Antibody Fv mutations against a streptococcal YCII-related domain-containing protein

Target, a YCII-related domain-containing protein from Streptococcus: MNDNAKKMAEKPIETNAFLISTQLKNVEISPEILEKEYEVSNRWHEEGLIENLFARVENDALGGGILVMRVKTLEEAEARMSELPLAPYFEKIDYEAIDKIY

Starting Fv, numbered sequentially along each chain: VH: QVQLVESGGGVVQPGGSLRLSCAASGFVFDFSDMHWVRQVPGKGLEWVAIIEMQGGEKYYADSVQGRFTISRDNSKKTLFLRMNSLRAEDTAVYYCAKSLIFYKIFFYWGQGTLVTVSS VL: DIQMTQSPSTLSASVGDRVTITCRASQGISNKLAWYQQKPGKAPKLLIYKAKYLLSGVPSRFSGSGSGTEFTLTITSLQPEDFATYYCQQYYSLYTFGQGTKVEIK

Structure prediction before any mutation:
């Protein structure tokens, strides 16, 4: 077992981020709201709050998003997601606690 | 409060070169697709070029392919257009434009800078 | 390259008139069509996206329709501020504008 494997084996698994998946309601969302949404998520990425943002594709249209948020509790993740301009348009939000291995 | 301010226009001879700049503010520049669109005075609009976010792919209108180069400096929030082998038909007001990320439509425009190609 | 042809090139109308501008694509573009308004000395202003959806702040007298290759912009009761040049633009494959339609006072 090499030194890197030993370090990983000694580190406890804990909640360090959330994988967040969203589904949008099937309604037309204005370009202005989408622009505000992407400005918030882009700022979150610059600040290190999120690592990735993926657009879900459903029938060649925007279906929602997938992102990794660096917060330690579900309450923090939910609070941040409620700040989004798209918050009224989410049909469903799934949260999964994760730990980044490397 | 998105602002796009073009500069670098002027008078140049046929076959000459010019570089346009567009200073951007009020949005996260690194994650925005940026465009140049031109308009011959008193005439219609022509899309010229796109550079995708984060220094991504570049695409050009057939009329400028091989002569113009779009580029960006994300640290300075600046878009560029290098124009080589200029022709009389390149005479136009050149607009810097930001498309909306999802729809690729031109919601934000600068005021334009005039390029005149004449002897 | 997808070509966009507008008609008419110039349209004379009076306040209160119903005006219709047509835009034809050289191939199918689905609903990937936008309409812009431009006044002299100013940059274009986006009015309509996806052929029929109005941007916020655009008066309801403007409407768009069509899909595929034929599209229309309609102003149901022309106002003094509507005298301008109108452009269609496809965004299905890269970007192409129509040549414009100037709406003038009769």
């Amino acid at each position: 077992m090499n030194d890197n494997a030993k370090k990983m084996a000694e580190k406890p698994i804990e909640t360090n981020a959330f994988l967040i998946s969203t589904q949008l309601k099937n309604v037309e969302i204005s370009p202005e709201i989408l622009e505000k949404e992407y400005e918030v998520s882009n700022r979150w990425h610059e600040e290190g709050l999120i690592e990735n943002l993926f657009a879900r594709v459903e029938n060649d249209a925007l279906g929602g998003g997938i992102l990794v948020m660096r917060v330690k509790t579900l309450e923090e993740a939910e609070a941040r997601m409620s700040e989004l301009p798209l918050a009224p348009y989410f049909e469903k939000i799934d949260y999964e606690a994760i730990d980044k291995i490397y | 409060q998105v602002q796009l301010v073009e500069s670098g226009g002027g008078v140049v001879q046929p076959g000459g070169s010019l570089r346009l700049s567009c200073a951007a503010s009020g949005f996260v520049f690194d994650f925005s697709d940026m465009h140049w669109v031109r308009q011959v005075p008193g005439k219609g609009l022509e899309w010229v070029a796109i550079i995708e976010m984060q220094g991504g792919e570049k695409y050009y209108a057939d009329s400028v392919q091989g002569r113009f180069t779009i580029s960006r400096d994300n640290s300075k929030k600046t878009l560029f257009l290098r124009m080589n082998s200029l022709r009389a038909e390149d005479t136009a007001v050149y607009y810097c434009a930001k498309s909306l990320i999802f729809y690729k439509i031109f919601f934000y425009w600068g005021q334009g800078t005039l390029v005149t190609v004449s002897s | 390259d997808i070509q966009m042809t507008q008609s008419p090139s110039t349209l004379s109308a009076s306040v209160g008139d119903r005006v219709t501008i047509t835009c034809r694509a050289s191939q199918g573009i689905s609903n990937k069509l936008a309409w812009y308004q431009q006044k002299p000395g100013k940059a274009p202003k986006l009015l309509i996206y996806k052929a029929k959806y109005l941007l916020s702040g655009v008066p309801s007298r403007f409407s768009g329709s069509g899909s595929g290759t034929e599209f229309t912009l309609t102003i149901t009761s022309l106002q003094p501020e509507d005298f301008a040049t109108y452009y269609c633009q496809q965004y299905y494959s890269l970007y192409t504008f129509g040549q414009g339609t100037k709406v003038e006072i009769k």

Every structure and binding effect here was predicted by computer, not measured.

Trial 1. Light-chain L55R+S56R replaced a leucine resting on target Pro31 and a serine hydrogen-bonded to target Glu32. Computed binding went down sharply. No reliable pose emerged, so one can only suspect that the arginines were too bulky, despite the nearby acid.

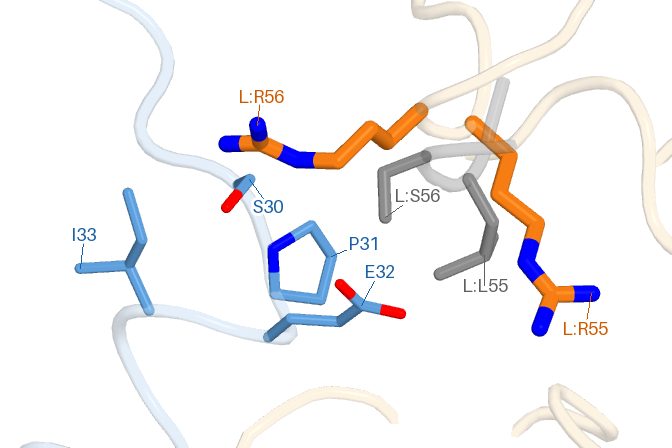
Light-chain L55R+S56R by target Pro31 and Glu32, with old side chains gray, new ones orange and target residues blue. These views use one predicted model apiece and draw its polar contacts as dashes; the text follows the consensus of the predictions, so the two can differ.

Trial 2. Heavy-chain V28G+Y103R+F107Y altered Val28, against target Glu39, Asn42 and Glu46; Tyr103, against target Glu28, Pro31 and Leu34; and Phe107, against target Glu32. The design ranked about level with the start, which stayed the incumbent. Gly28 lost contact, Tyr107 kept its partner, and Arg103 formed a salt bridge to Glu28 but left Leu34. Gains and losses may have canceled.

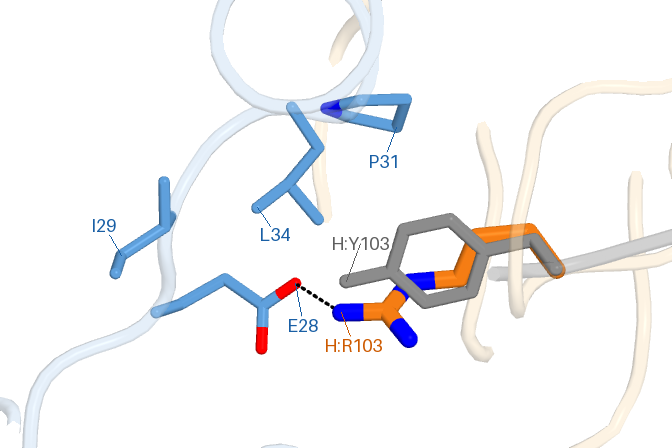
Heavy-chain Y103R with target Glu28, Pro31 and Leu34.

Trial 3. Light-chain L55M changed the leucine on target Pro31. Computed binding hardly moved, and the mutation was not kept. Methionine covered the same proline, apparently an equivalent nonpolar partner.

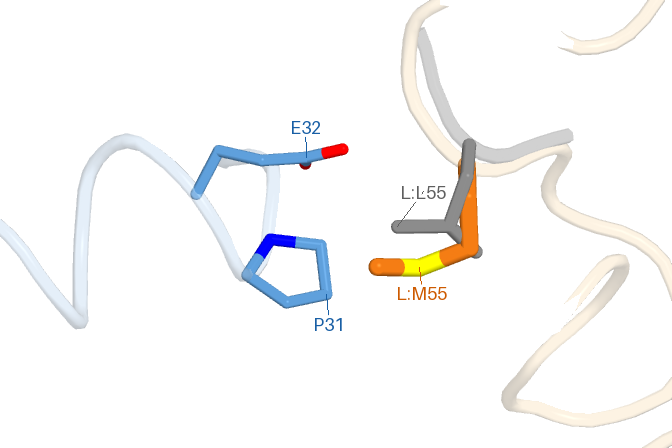
Light-chain L55M beside target Pro31 and Glu32.

Trial 4. In heavy-chain D30H+F31L+L100M, the outgoing aspartate lay near the like-charged target Glu46, the phenylalanine touched target Asn42, and the leucine met target Pro31 and Glu35. This design was superior by the score and became the incumbent. His30 hydrogen-bonded to Asn42, Leu31 stayed against it, and Met100 lay on Glu35 and target Leu34. Relieved repulsion and a more adaptable side chain were both plausible causes, but neither was isolated.

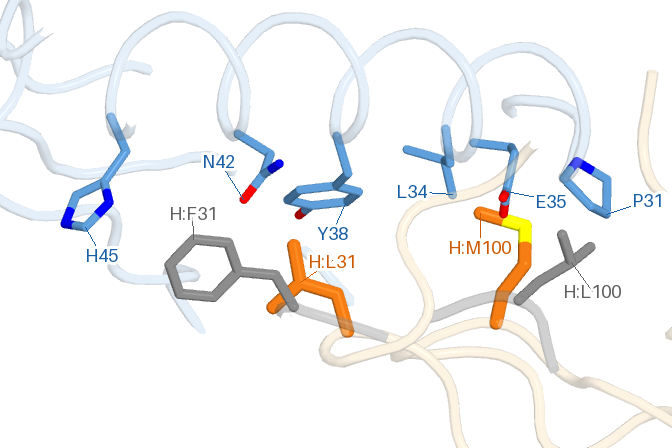
Heavy-chain L100M and F31L with target Leu34, Glu35, Tyr38 and Asn42.

Trial 5. Heavy-chain I101K replaced an isoleucine that only grazed target Tyr38. Computed binding went up, and the lysine was carried forward. It found no stable partner, though heavy-chain Leu31 now reached Tyr38 and heavy-chain Phe102 reached target Ala61. The benefit was perhaps indirect, through loop adjustment or general attraction to an acidic surface.

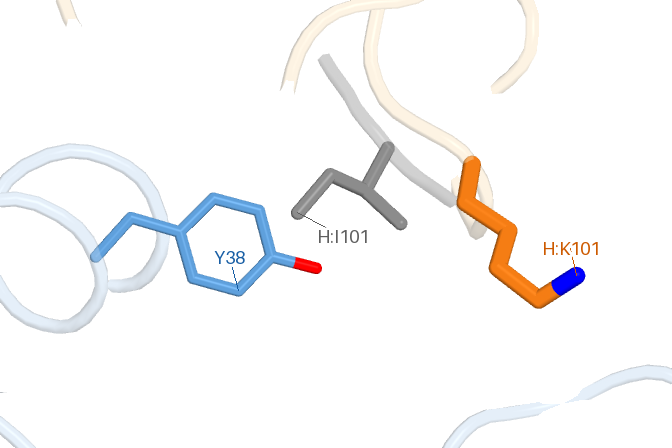
Heavy-chain I101K near target Tyr38.

Trial 6. Heavy-chain F107L + light-chain L55M changed residues that both touched target Pro31, the leucine also meeting target Glu32. The pair ranked worse than the incumbent. Met55 preserved its contacts, whereas Leu107 moved to target Glu35 and heavy-chain His30 lost its hydrogen bond. Since L55M alone had been neutral earlier, losing the ring on Pro31 was the likelier cause.

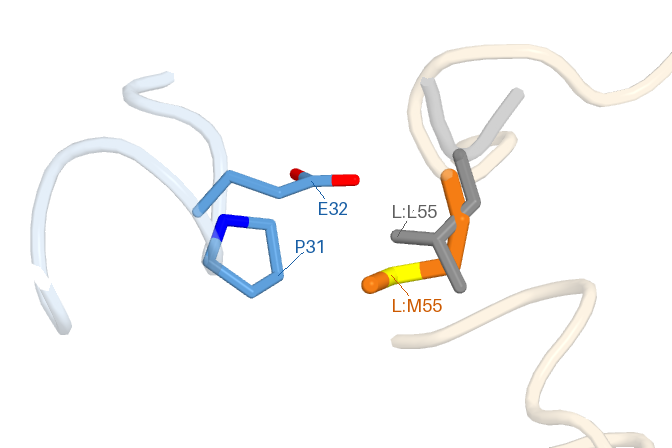
Light-chain L55M with target Pro31 and Glu32.

Trial 7. Light-chain Y49F removed the hydroxyl from a framework tyrosine that hydrogen-bonded to target Glu28 and lay against target Pro31. The result was far inferior by the score. The complex could not be modelled with confidence, but so small a chemical change pointed to the hydrogen bond as an anchor.

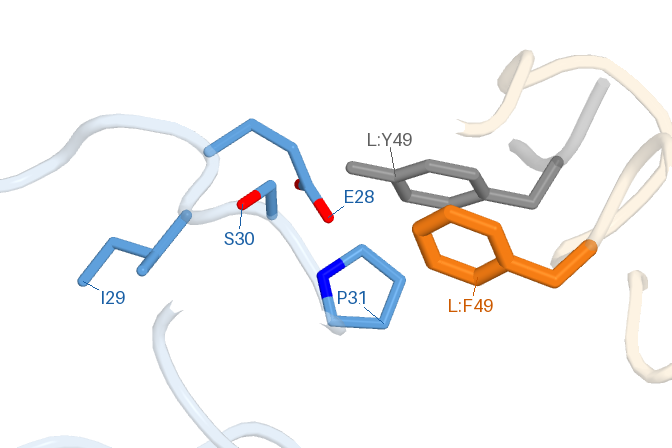
Light-chain Y49F near target Glu28 and Pro31.

Trial 8. Heavy-chain V28T + light-chain L55K put polar residues in place of a valine on target Glu39 and Asn42 and a leucine on target Pro31 and Glu32. Computed binding went down. Thr28 just brushed Glu39, Lys55 scarcely met Glu32, and light-chain Ser56 lost its backbone hydrogen bond. Close packing seemed to have been surrendered without a salt bridge in return.

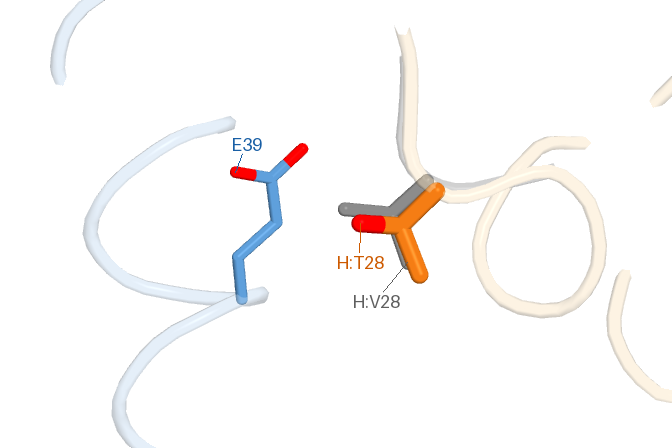
Heavy-chain V28T by target Glu39, with the old binder laid onto the new pose.

Trial 9. Heavy-chain V28T+Y103L + light-chain S56H changed that valine again, a tyrosine bonded to the target Ile29 backbone and lying over Pro31 and Leu34, and a serine against target Glu32. The incumbent stayed, as this variant ranked worse. Thr28 hydrogen-bonded to target Glu39, but Leu103 retained only Pro31, and His56 only the backbone bond to Glu32. Those losses may have outweighed the gain.

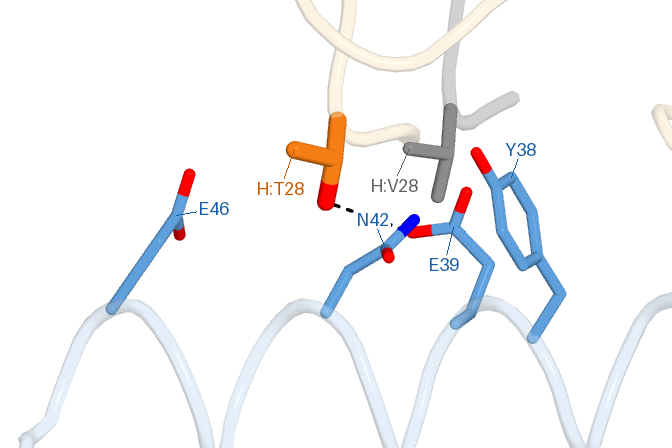
Heavy-chain V28T among target Tyr38, Glu39, Asn42 and Glu46.

Trial 10. Heavy-chain F102S replaced the CDR-H3 ring nestled among target Ala55, Val57, Ala61 and Leu62. Computed binding went down steeply. Serine hydrogen-bonded to target Tyr38 but left that nonpolar patch, and the bond was presumably a poor substitute for burying hydrophobic surface.

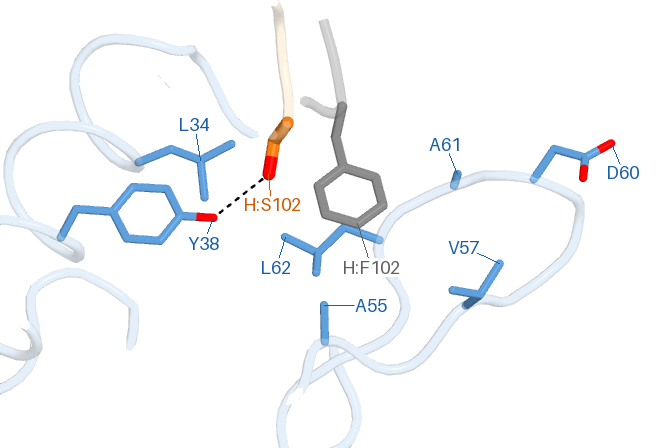
Heavy-chain F102S with target Tyr38, Ala55, Val57, Ala61 and Leu62.

Trial 11. Heavy-chain H30D+L31M+M100L altered the histidine bonded to target Asn42, the leucine on target Tyr38, and the methionine spanning target Pro31, Leu34, Glu35 and Tyr38. By the score, it was inferior. Met31 touched Asn42 and made a backbone bond to Tyr38, but Asp30 again faced target Glu46, and Leu100 missed Leu34 and Tyr38. Restored repulsion and shorter reach could each have contributed.

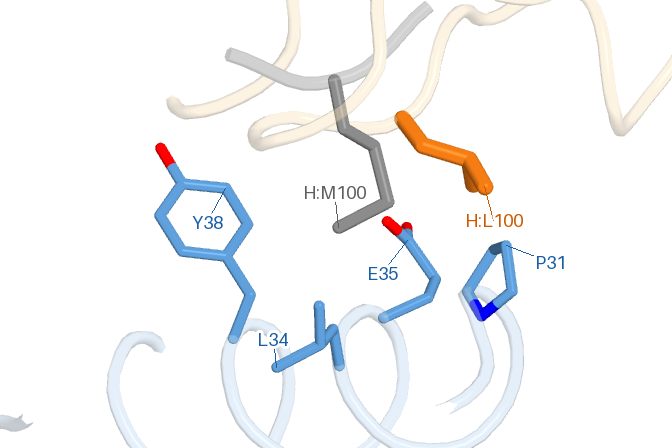
Heavy-chain M100L against target Pro31, Leu34, Glu35 and Tyr38.

Trial 12. Heavy-chain E52T + light-chain S93R involved residues with no lasting target contact. The ranking was essentially unchanged, so neither was adopted. The replacements made no contact either, suggesting that extra positive charge did not help just anywhere.

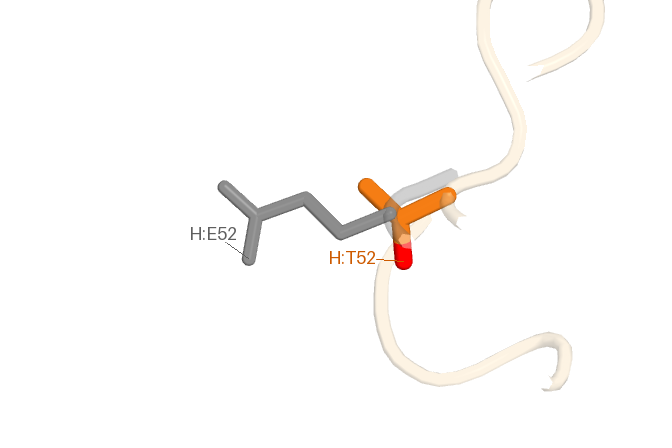
Heavy-chain E52T, with no target residue close enough to draw.

Trial 13. Heavy-chain K104P + light-chain L55M replaced a CDR-H3 lysine that did not engage the target and the leucine on target Pro31 and Glu32. The pair ranked better and entered the incumbent. Met55 kept the same partners and Pro104 had none, but heavy-chain Tyr108 gained packing and a hydrogen bond with target Glu35. Proline may have steadied the loop, although it was not tested alone.

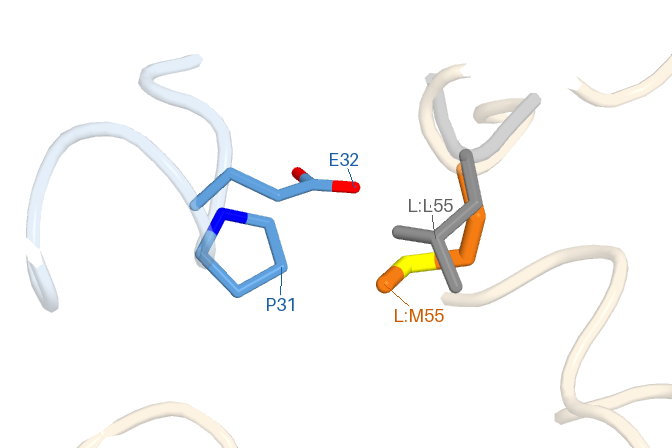
Light-chain L55M next to target Pro31 and Glu32.

Trial 14. Heavy-chain H30D+F107L + light-chain Y92N changed the histidine bonded to target Asn42, the phenylalanine on target Pro31, and a tyrosine with no steady contact. Computed binding went down a long way. Asp30 and Asn92 had no partners, and Leu107 shifted to target Glu32. The lost bond and ring contact echoed trials 11 and 6, though an indirect effect of Y92N remained possible.

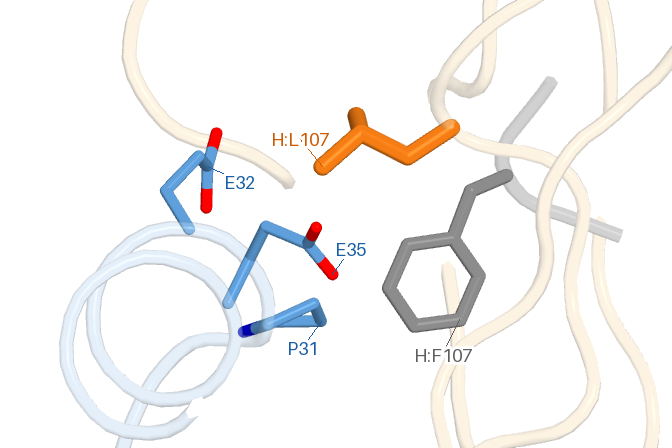
Heavy-chain F107L near target Pro31, Glu32 and Glu35.

Trial 15. Light-chain Y49I replaced the tyrosine that bonded to target Glu28 and packed against it and Pro31. It ranked much worse. Isoleucine held Pro31 but lost Glu28, and heavy-chain Tyr108 let go of target Glu35. As with phenylalanine, nonpolar bulk apparently could not stand in for the hydroxyl.

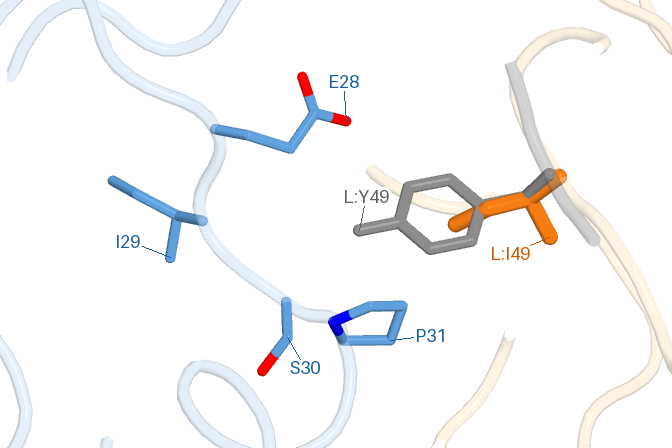
Light-chain Y49I beside target Glu28 and Pro31.

The best design came from trial 13 and carried heavy-chain D30H+F31L+L100M+I101K+K104P and light-chain L55M. It ranked far better than the start, with a confidently predicted interface.

Final sequence: VH: QVQLVESGGGVVQPGGSLRLSCAASGFVFHLSDMHWVRQVPGKGLEWVAIIEMQGGEKYYADSVQGRFTISRDNSKKTLFLRMNSLRAEDTAVYYCAKSMKFYPIFFYWGQGTLVTVSS VL: DIQMTQSPSTLSASVGDRVTITCRASQGISNKLAWYQQKPGKAPKLLIYKAKYLMSGVPSRFSGSGSGTEFTLTITSLQPEDFATYYCQQYYSLYTFGQGTKVEIK

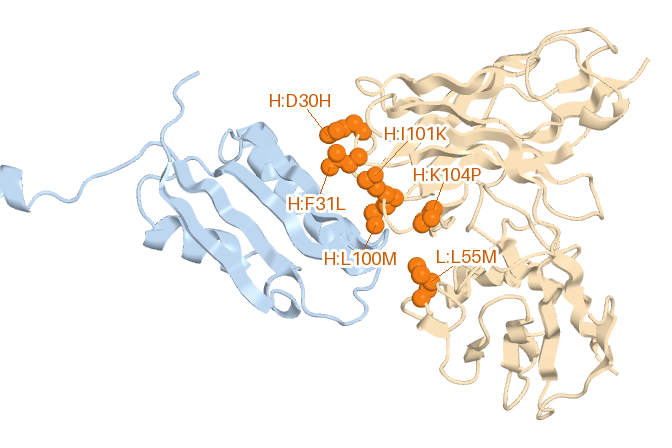
The final complex, with the target pale blue, the binder pale orange and side chains differing from the start as orange spheres.

For this target, the predictions most clearly favored a tyrosine at light-chain 49, bonding to target Glu28, and a large hydrophobe at heavy-chain 102, covering target Ala55, Val57, Ala61 and Leu62. Around target Pro31, they leaned toward aromatics at heavy-chain 103 and 107 and leucine or methionine at light-chain 55. Salt bridges from light-chain Lys50 to target Glu28 and heavy-chain Lys98 to target Glu35 were present but untested.

Lysine was preferred to isoleucine at heavy-chain 101. With support only from combined mutations, the predictions also favored heavy-chain His30 for target Asn42, Met100 for target Leu34 and Tyr38, and Pro104 within the loop.

They argued against stripping the hydroxyl from light-chain 49 or making heavy-chain 102 small and polar. More tentatively, they disfavored an acid at heavy-chain 30, leucine at heavy-chain 107, and long basic side chains at light-chain 55 or 56, however inviting the target's glutamates looked.